# Side-chain swaps in a nanobody against a Rhizobium protein

The target is a beta-lactamase hydrolase domain-containing protein from an unclassified Rhizobium.

Target sequence (possibly a single domain): MHQIDTNYFVSGQISAEQLAALKDAGFSAVCCMRPDGEGFGQTPFAEIEAAAKALGMKAYYLPVAGGSVPMQHASTLKALLRAEKGKILGYCASGNRSSMLYQLARQAAA

Starting nanobody, numbered sequentially along the chain: QVQLVESGGGLVQVGGSLRLSCVVSGSSFRGSDIGWYRQAPGKRREMVADIMGEDFPLYAGSVKGRFTISRDNAKKTSYLQMNNVKPEDTGVYYCRLVNDSTYWGQGTQVTVSS

In silico complex, binder last:
């Protein structure tokens, strides 16, 4: 896990079982930037979303496939960054796409 | 082929200590997430402790202050130090590795007796 900004962190793939501990560490939202079915044994977003809802956390699906980062997803992430009071975790396979989307989100509403 | 082999399970008295090991072969270990999960009889599998990347440990509230997770990248090994064990710590303990894919070990039994 790597801190990108005061309230924005990135990581590789998470599991539903980690969400309670993430909430205890001050995370209020998770953003899935990994398309479902990308890796062996990957937890589907639906499981993350269900577990997050049960804990009072928010979960967002902003998949980034290939090398290009969708500008629409950057705008959505920017709105989320402004609205959330707690820490936000963006995740994909390694966190790299989540970092790239964050950099675009910072620029999108310039 | 990816293999995760847990060891160190067994019988331990309440208040005692036990150390679990998970040796990983056939996959990248450095930079991966490595963690310990458990399943008690009649319960869902739960996270016990997880190191996200190299240096972000997470603990379940029920084990915080009693259990310590660590990793040794040279040995491709994760350790779970279990101190002051309680009856509710009884279960099968599974090692989990996450890189591009998610892998599970076969598990090791821990039984806490009074």
């Amino acid at each position: 896990m790597h801190q990108i900004d005061t309230n924005y962190f990135v990581s590789g793939q998470i599991s539903a079982e980690q969400l309670a501990a993430l909430k205890d560490a001050g995370f209020s939202a998770v953003c899935c930037m990994r398309p479902d079915g990308e890796g062996f044994g990957q937890t589907p977003f639906a499981e993350i979303e269900a577990a997050a809802k049960a804990l009072g956390m928010k979960a967002y699906y902003l998949p980034v496939a290939g090398g290009s980062v969708p500008m629409q997803h950057a705008s959505t992430l920017k709105a989320l960054l402004r609205a959330e009071k707690g820490k936000i975790l963006g995740y994909c396979a390694s966190g790299n796409r989540s970092s790239m989307l964050y950099q675009l989100a910072r620029q999108a509403a310039a | 082929q990816v293999q995760l082999v847990e060891s160190g399970g067994g019988l331990v008295q309440v208040g005692g200590s036990l150390r679990l090991s998970c040796v990983v072969s056939g996959s990248s270990f450095r930079g991966s997430d490595i963690g310990w999960y458990r399943q008690a009889p009649g319960k869902r599998r739960e996270m016990v402790a997880d190191i996200m990347g190299e240096d972000f440990p997470l603990y379940a509230g029920s084990v915080k202050g009693r259990f310590t997770i660590s990793r040794d990248n040279a040995k491709k090994t994760s350790y779970l130090q279990m101190n002051n064990v309680k009856p509710e710590d009884t279960g099968v303990y599974y090692c989990r590795l996450v890189n591009d894919s998610t892998y599970w070990g076969q598990g090791t039994q821990v039984t806490v007796s009074s």

All structures and binding effects described here were computed, and none was measured in an experiment.

## Trial 1: F56Y, S101N and T102D

The first swaps in the nanobody were F56→Y + S101→N + T102→D. In CDR2, F56 packed against target M1. In CDR3, S101 and T102 hydrogen-bonded to the backbone of target F40 and packed against F40 and G41 respectively, with T102 also bonding to the G41 backbone.

Predicted affinity was higher, and this variant became the parent sequence. The new residues kept those contacts except the bond to G41, while nanobody R96 lost a hydrogen bond to target S15. These contacts do not explain the gain, and no single swap can be credited.

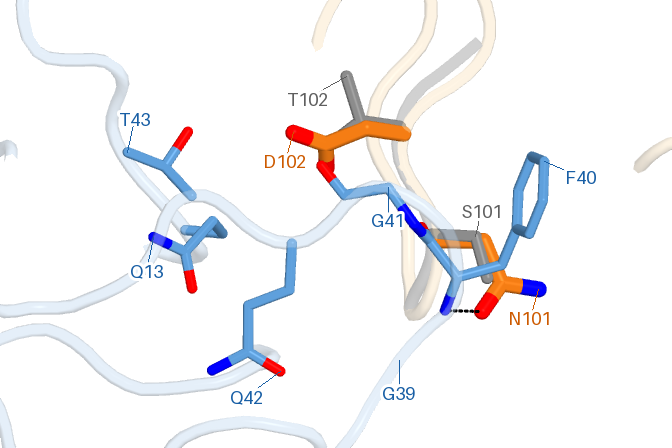
T102→D and S101→N beside target G39 to T43, with old side chains gray, new ones orange and target residues blue. In every panel, a dashed line is a polar contact in that particular model; some don't hold up in repeat predictions, and the text doesn't count them.

## Trial 2: N101I and Y103P

N101→I + Y103→P changed two CDR3 residues that packed against target F40, N101 also bonding to its backbone.

The result was a much poorer predicted binder, with no reliable binding pose. Isoleucine has no side-chain hydrogen-bonding group, and proline removes an aromatic ring while constraining the backbone, so either could have loosened the hold on F40.

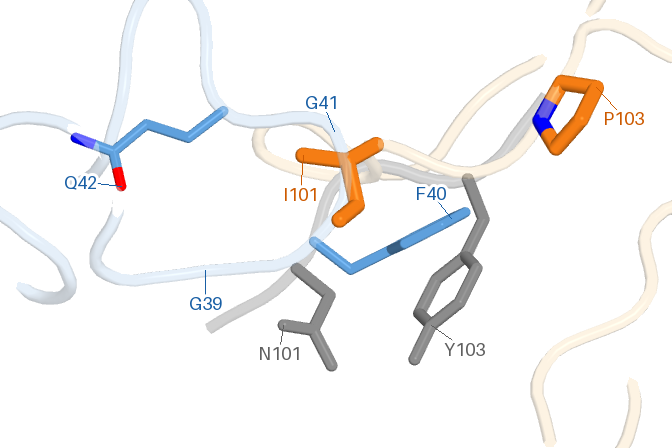
N101→I and Y103→P overlaid on the parent's pose, near target G39 to Q42.

## Trial 3: Y56D

Y56→D replaced the CDR2 ring that rested against target M1.

Predicted affinity fell sharply, and the variant could not be placed with confidence. Phenylalanine and tyrosine both offer methionine a broad nonpolar face, which a short, charged aspartate probably cannot replace.

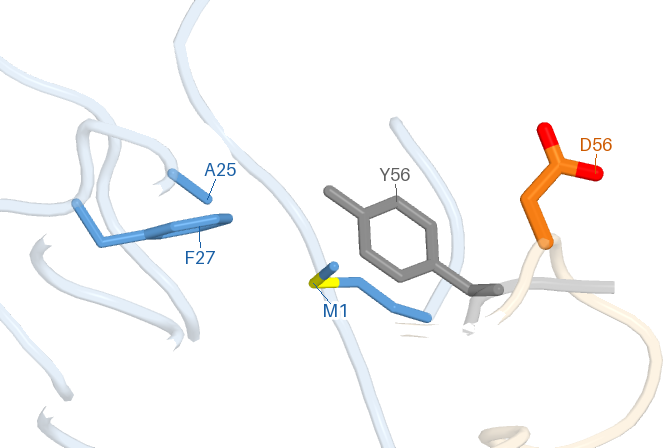
Y56→D with target M1, A25 and F27.

## Trial 4: D33R and Y59L

D33→R + Y59→L altered the fringe of the interface, where D33 in CDR1 grazed target Q13 and Y59 in CDR2 grazed target A21.

This was a far poorer predicted binder, and its position on the target was uncertain. Such faint contacts do not account for the loss, though the charge reversal or a disturbance within the nanobody might.

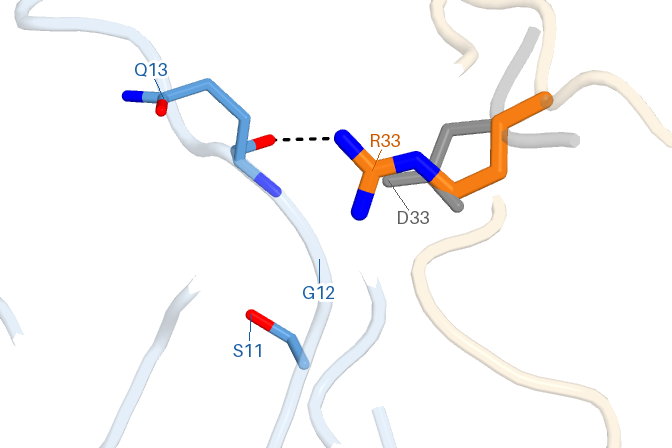
D33→R near target S11, G12 and Q13.

## Trial 5: Y56N, L58F and R96T

Next came Y56→N + L58→F + R96→T. In CDR2, Y56 packed against target M1, and L58 against the helical target residues A21 and L22. R96 in CDR3 lightly touched target Q13, I14, S15 and Q18.

Predicted affinity was much lower, and no dependable pose emerged. Losing the ring at 56 may have been enough, as in trial 3, but the other swaps could have contributed.

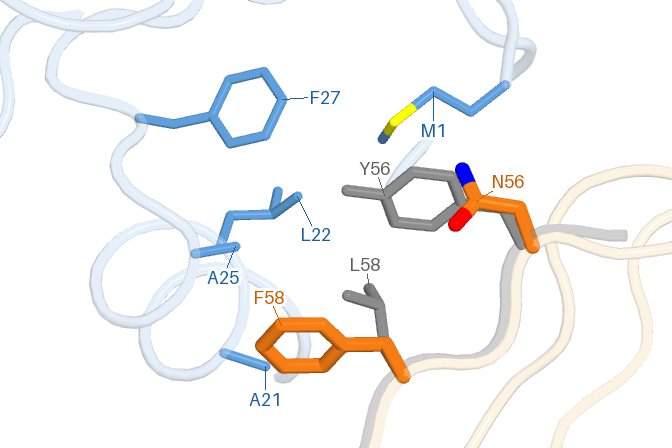
Y56→N and L58→F overlaid on the parent's pose, with target M1, A21, L22 and A25.

## Trial 6: Y103S

Y103→S acted alone on a CDR3 tyrosine that packed against target F40.

The variant was a much poorer predicted binder and had no convincing pose. Serine keeps a hydroxyl but lacks the ring, which suggests that aromatic packing against F40 was what mattered.

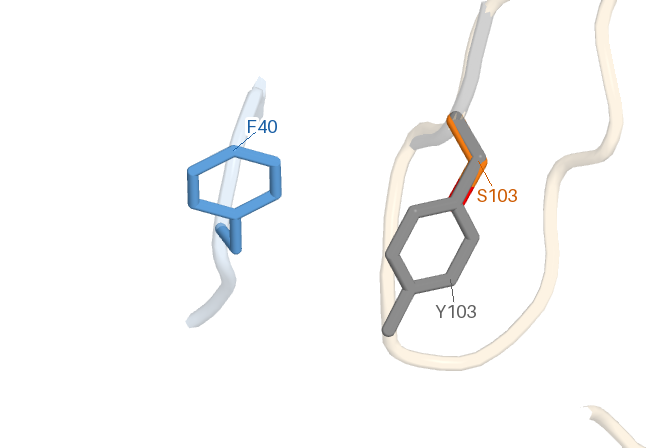
Y103→S overlaid on the parent's pose, beside target F40.

## Trial 7: L58W and Y103G

L58→W + Y103→G enlarged the CDR2 side chain lying on target A21 and L22 and removed the CDR3 side chain lying on target F40.

Predicted affinity dropped steeply, leaving the binding mode unresolved. Tryptophan may have crowded the helix, but removing the ring at 103 had already been costly by itself.

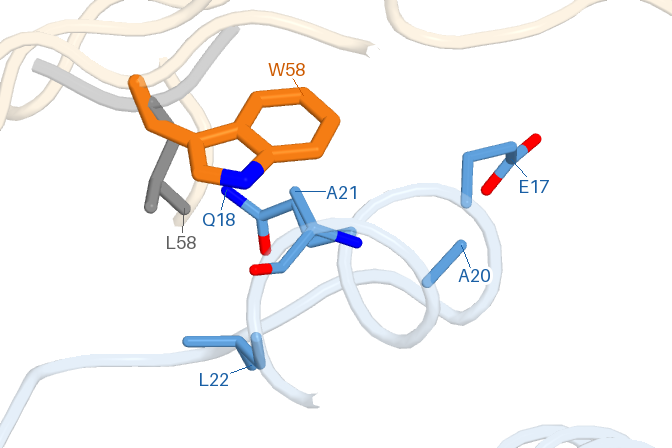
L58→W overlaid on the parent's pose, near target E17, Q18, A21 and L22.

## Trial 8: D50L

D50→L put a nonpolar side chain of similar size in place of the CDR2 aspartate that hydrogen-bonded to target Q18.

Predicted affinity was lower. L50 packed against Q18, and nanobody R96 picked up a hydrogen bond to it, but these apparently did not compensate. The glutamine's amide seems to prefer a polar partner at position 50.

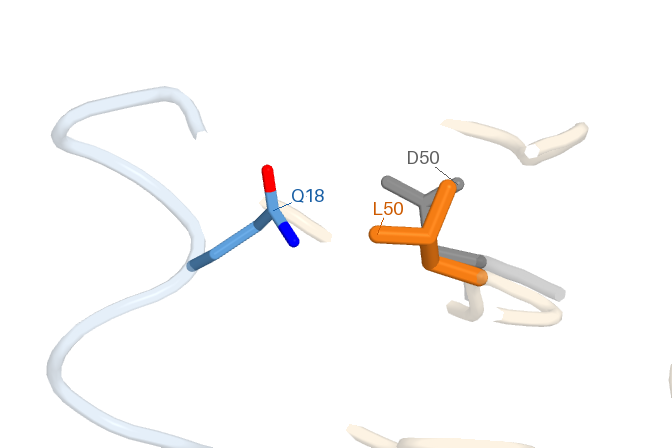
D50→L beside target Q18.

## Trial 9: G53P, N99Q and D100G

G53→P + N99→Q + D100→G spanned two loops. G53 in CDR2 brushed target M1, while in CDR3, N99 brushed target A93 and D100 hydrogen-bonded through its backbone to target R34.

Together they gave a far poorer predicted binder with no trustworthy pose. Proline may have distorted CDR2 next to nanobody M52, which bonded to M1, but this trial could not separate the three effects.

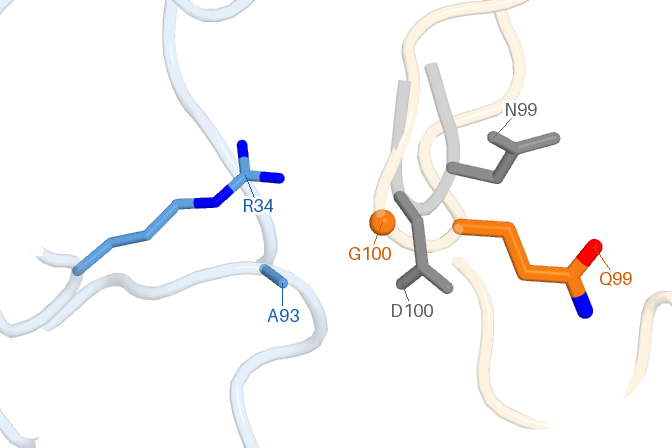
D100→G and N99→Q with target R34 and A93.

## Trial 10: G53R and D102E

In G53→R + D102→E, the CDR2 glycine had only marginal contact with target M1. D102 in CDR3 formed a backbone-to-backbone hydrogen bond with target F40 and packed against G41.

Predicted affinity was far lower, and the complex could not be modelled confidently. CDR2 may need glycine's flexibility at 53, or the longer glutamate may have fitted badly against G41.

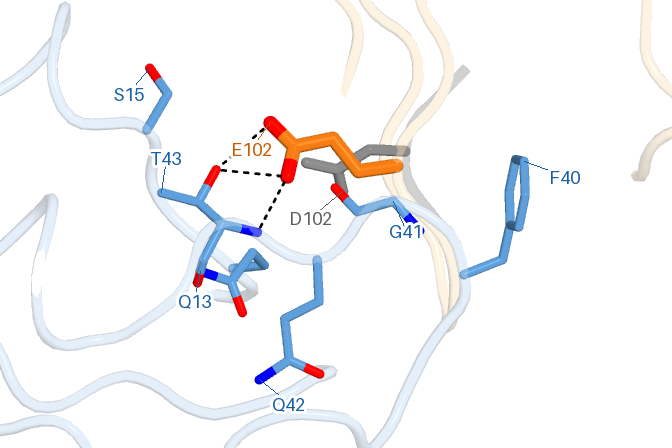
D102→E near target Q13, S15 and F40 to T43.

## Trial 11: D100G

D100→G was tried alone, at the CDR3 position whose backbone hydrogen-bonded to target R34.

This variant was a much better predicted binder and became the parent sequence. G100 kept the bond, which needs no side chain. The unchanged contact does not explain the gain, but glycine may have relieved strain in the loop. In hindsight, the loss in trial 9 probably came from the accompanying swaps or from their combination with this one.

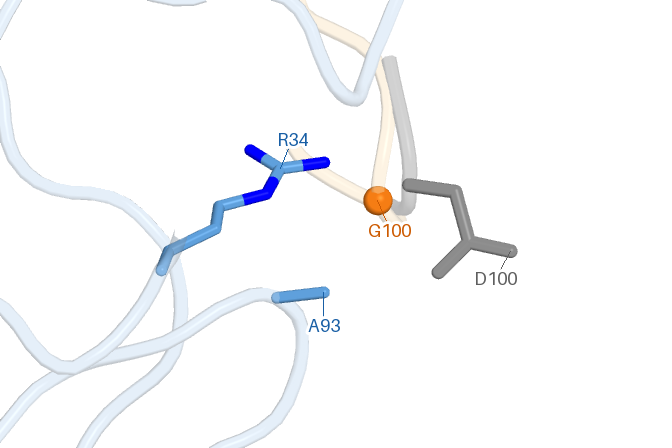
D100→G with target R34 and A93.

## Trial 12: D50S, N101Y and D102E

D50→S + N101→Y + D102→E changed three hydrogen-bonding residues. D50 bonded to target Q18, while N101 and D102 bonded to the backbone of target F40 and packed against F40 and G41 respectively.

Predicted affinity was much lower than the parent's. S50 still bonded to Q18, and nanobody L58 gained packing against target A21. However, Y101 made no lasting contact, E102 only skimmed target G41 to T43, and nanobody Y103 lost F40. The larger side chains probably pushed CDR3 off the target loop.

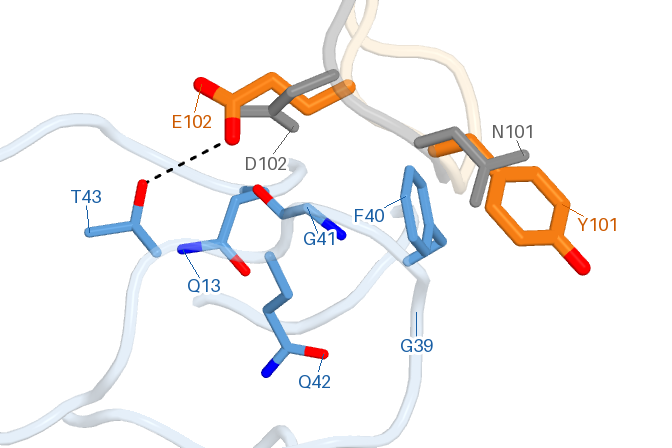
D102→E and N101→Y near target G39 to T43.

## Trial 13: M52I and R96L

M52→I + R96→L involved one residue in CDR2 and one in CDR3. M52 packed against target M1 and shared a backbone hydrogen bond with it, while R96 made light contact with target Q13, I14, S15 and Q18.

A far poorer predicted binder resulted, without a credible pose. Branched isoleucine may have upset the pairing with M1, or leucine may have suited the largely polar surroundings of position 96 poorly.

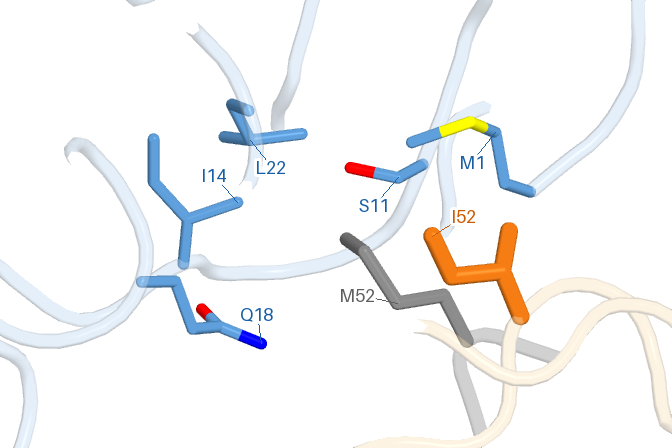
M52→I overlaid on the parent's pose, with target M1, I14, Q18 and L22.

## Trial 14: P57I and N99D

P57→I + N99→D changed a CDR2 residue and a CDR3 residue, neither in sustained contact with the target in the current parent.

Predicted affinity was higher, and both swaps entered the parent sequence. Neither new residue made steady contact, but nanobody D50 gained packing against target Q18, as did L58 against target A21. The benefit was probably indirect, perhaps a reseating of CDR2, and cannot be assigned to either swap.

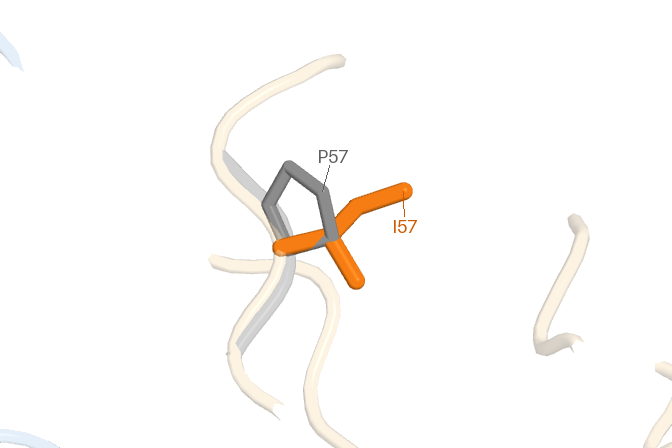
P57→I, with no target residue near enough to be drawn.

## Trial 15: D50L, L58M and D102L

D50→L + L58→M + D102→L affected the helix and loop contacts together. D50 bonded to and packed against target Q18, L58 lay on target A21 and L22, and D102 bonded to the target F40 backbone while packing against G41.

Predicted affinity was far lower, with no well-defined pose. D50→L had already been unfavorable alone, and the other two swaps may have deepened the loss.

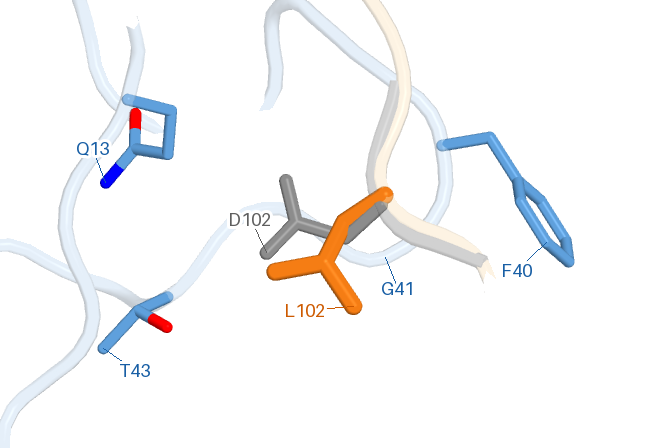
D102→L overlaid on the parent's pose, near target Q13, F40, G41 and T43.

## Trial 16: D102T

D102→T restored the starting residue at the CDR3 position that paired with the backbone of target F40 and packed against G41.

Predicted affinity was essentially unchanged, so the parent sequence stayed. T102 kept both contacts, although nanobody D50 lost its packing against target Q18. A negative charge at 102 therefore seemed unnecessary.

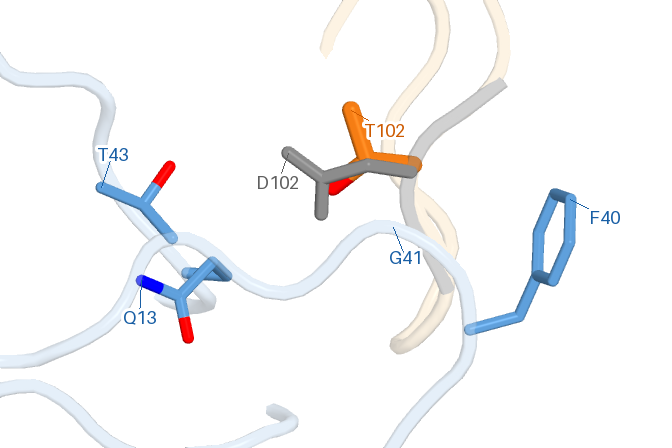
D102→T near target Q13, F40, G41 and T43.

## The resulting design and the target's preferences

The best design came from trial 14 and carried F56→Y + P57→I + N99→D + D100→G + S101→N + T102→D. It had a confidently modelled interface and much higher predicted affinity than the start.

Final sequence: QVQLVESGGGLVQVGGSLRLSCVVSGSSFRGSDIGWYRQAPGKRREMVADIMGEDYILYAGSVKGRFTISRDNAKKTSYLQMNNVKPEDTGVYYCRLVDGNDYWGQGTQVTVSS

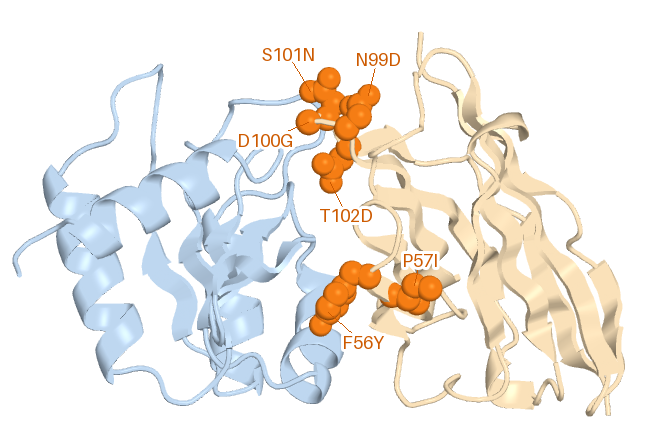
The final complex, with the target pale blue, the nanobody pale orange and side chains that differ from the start as orange spheres.

Several nanobody contacts in this complex were never tested by a swap. In the framework, Y37 hydrogen-bonded to target S15 and packed against E17, R45 formed a salt bridge with E17, and M47 packed against E17 and Q18. In CDR3, V98 packed against target Q13.

Around target F40 and G41, the predictions favor an aromatic ring at nanobody position 103 and compact polar residues at 101 and 102, with aspartate and threonine about equal at 102. At 100, where the backbone bonds to target R34, they strongly favor glycine over aspartate.

Around target M1 and the nearby helix, they favor an aromatic ring at nanobody position 56 and a hydrogen-bonding partner for target Q18 at 50. They also support keeping nanobody M52, G53, L58 and R96, the last bonding to the target Q13 backbone in the final model, though these were only changed in combination.

The clearest things to avoid, according to the predictions, are small polar replacements for the rings at 56 and 103 and leucine at 50. Longer or bulkier side chains at 101 and 102 also look risky.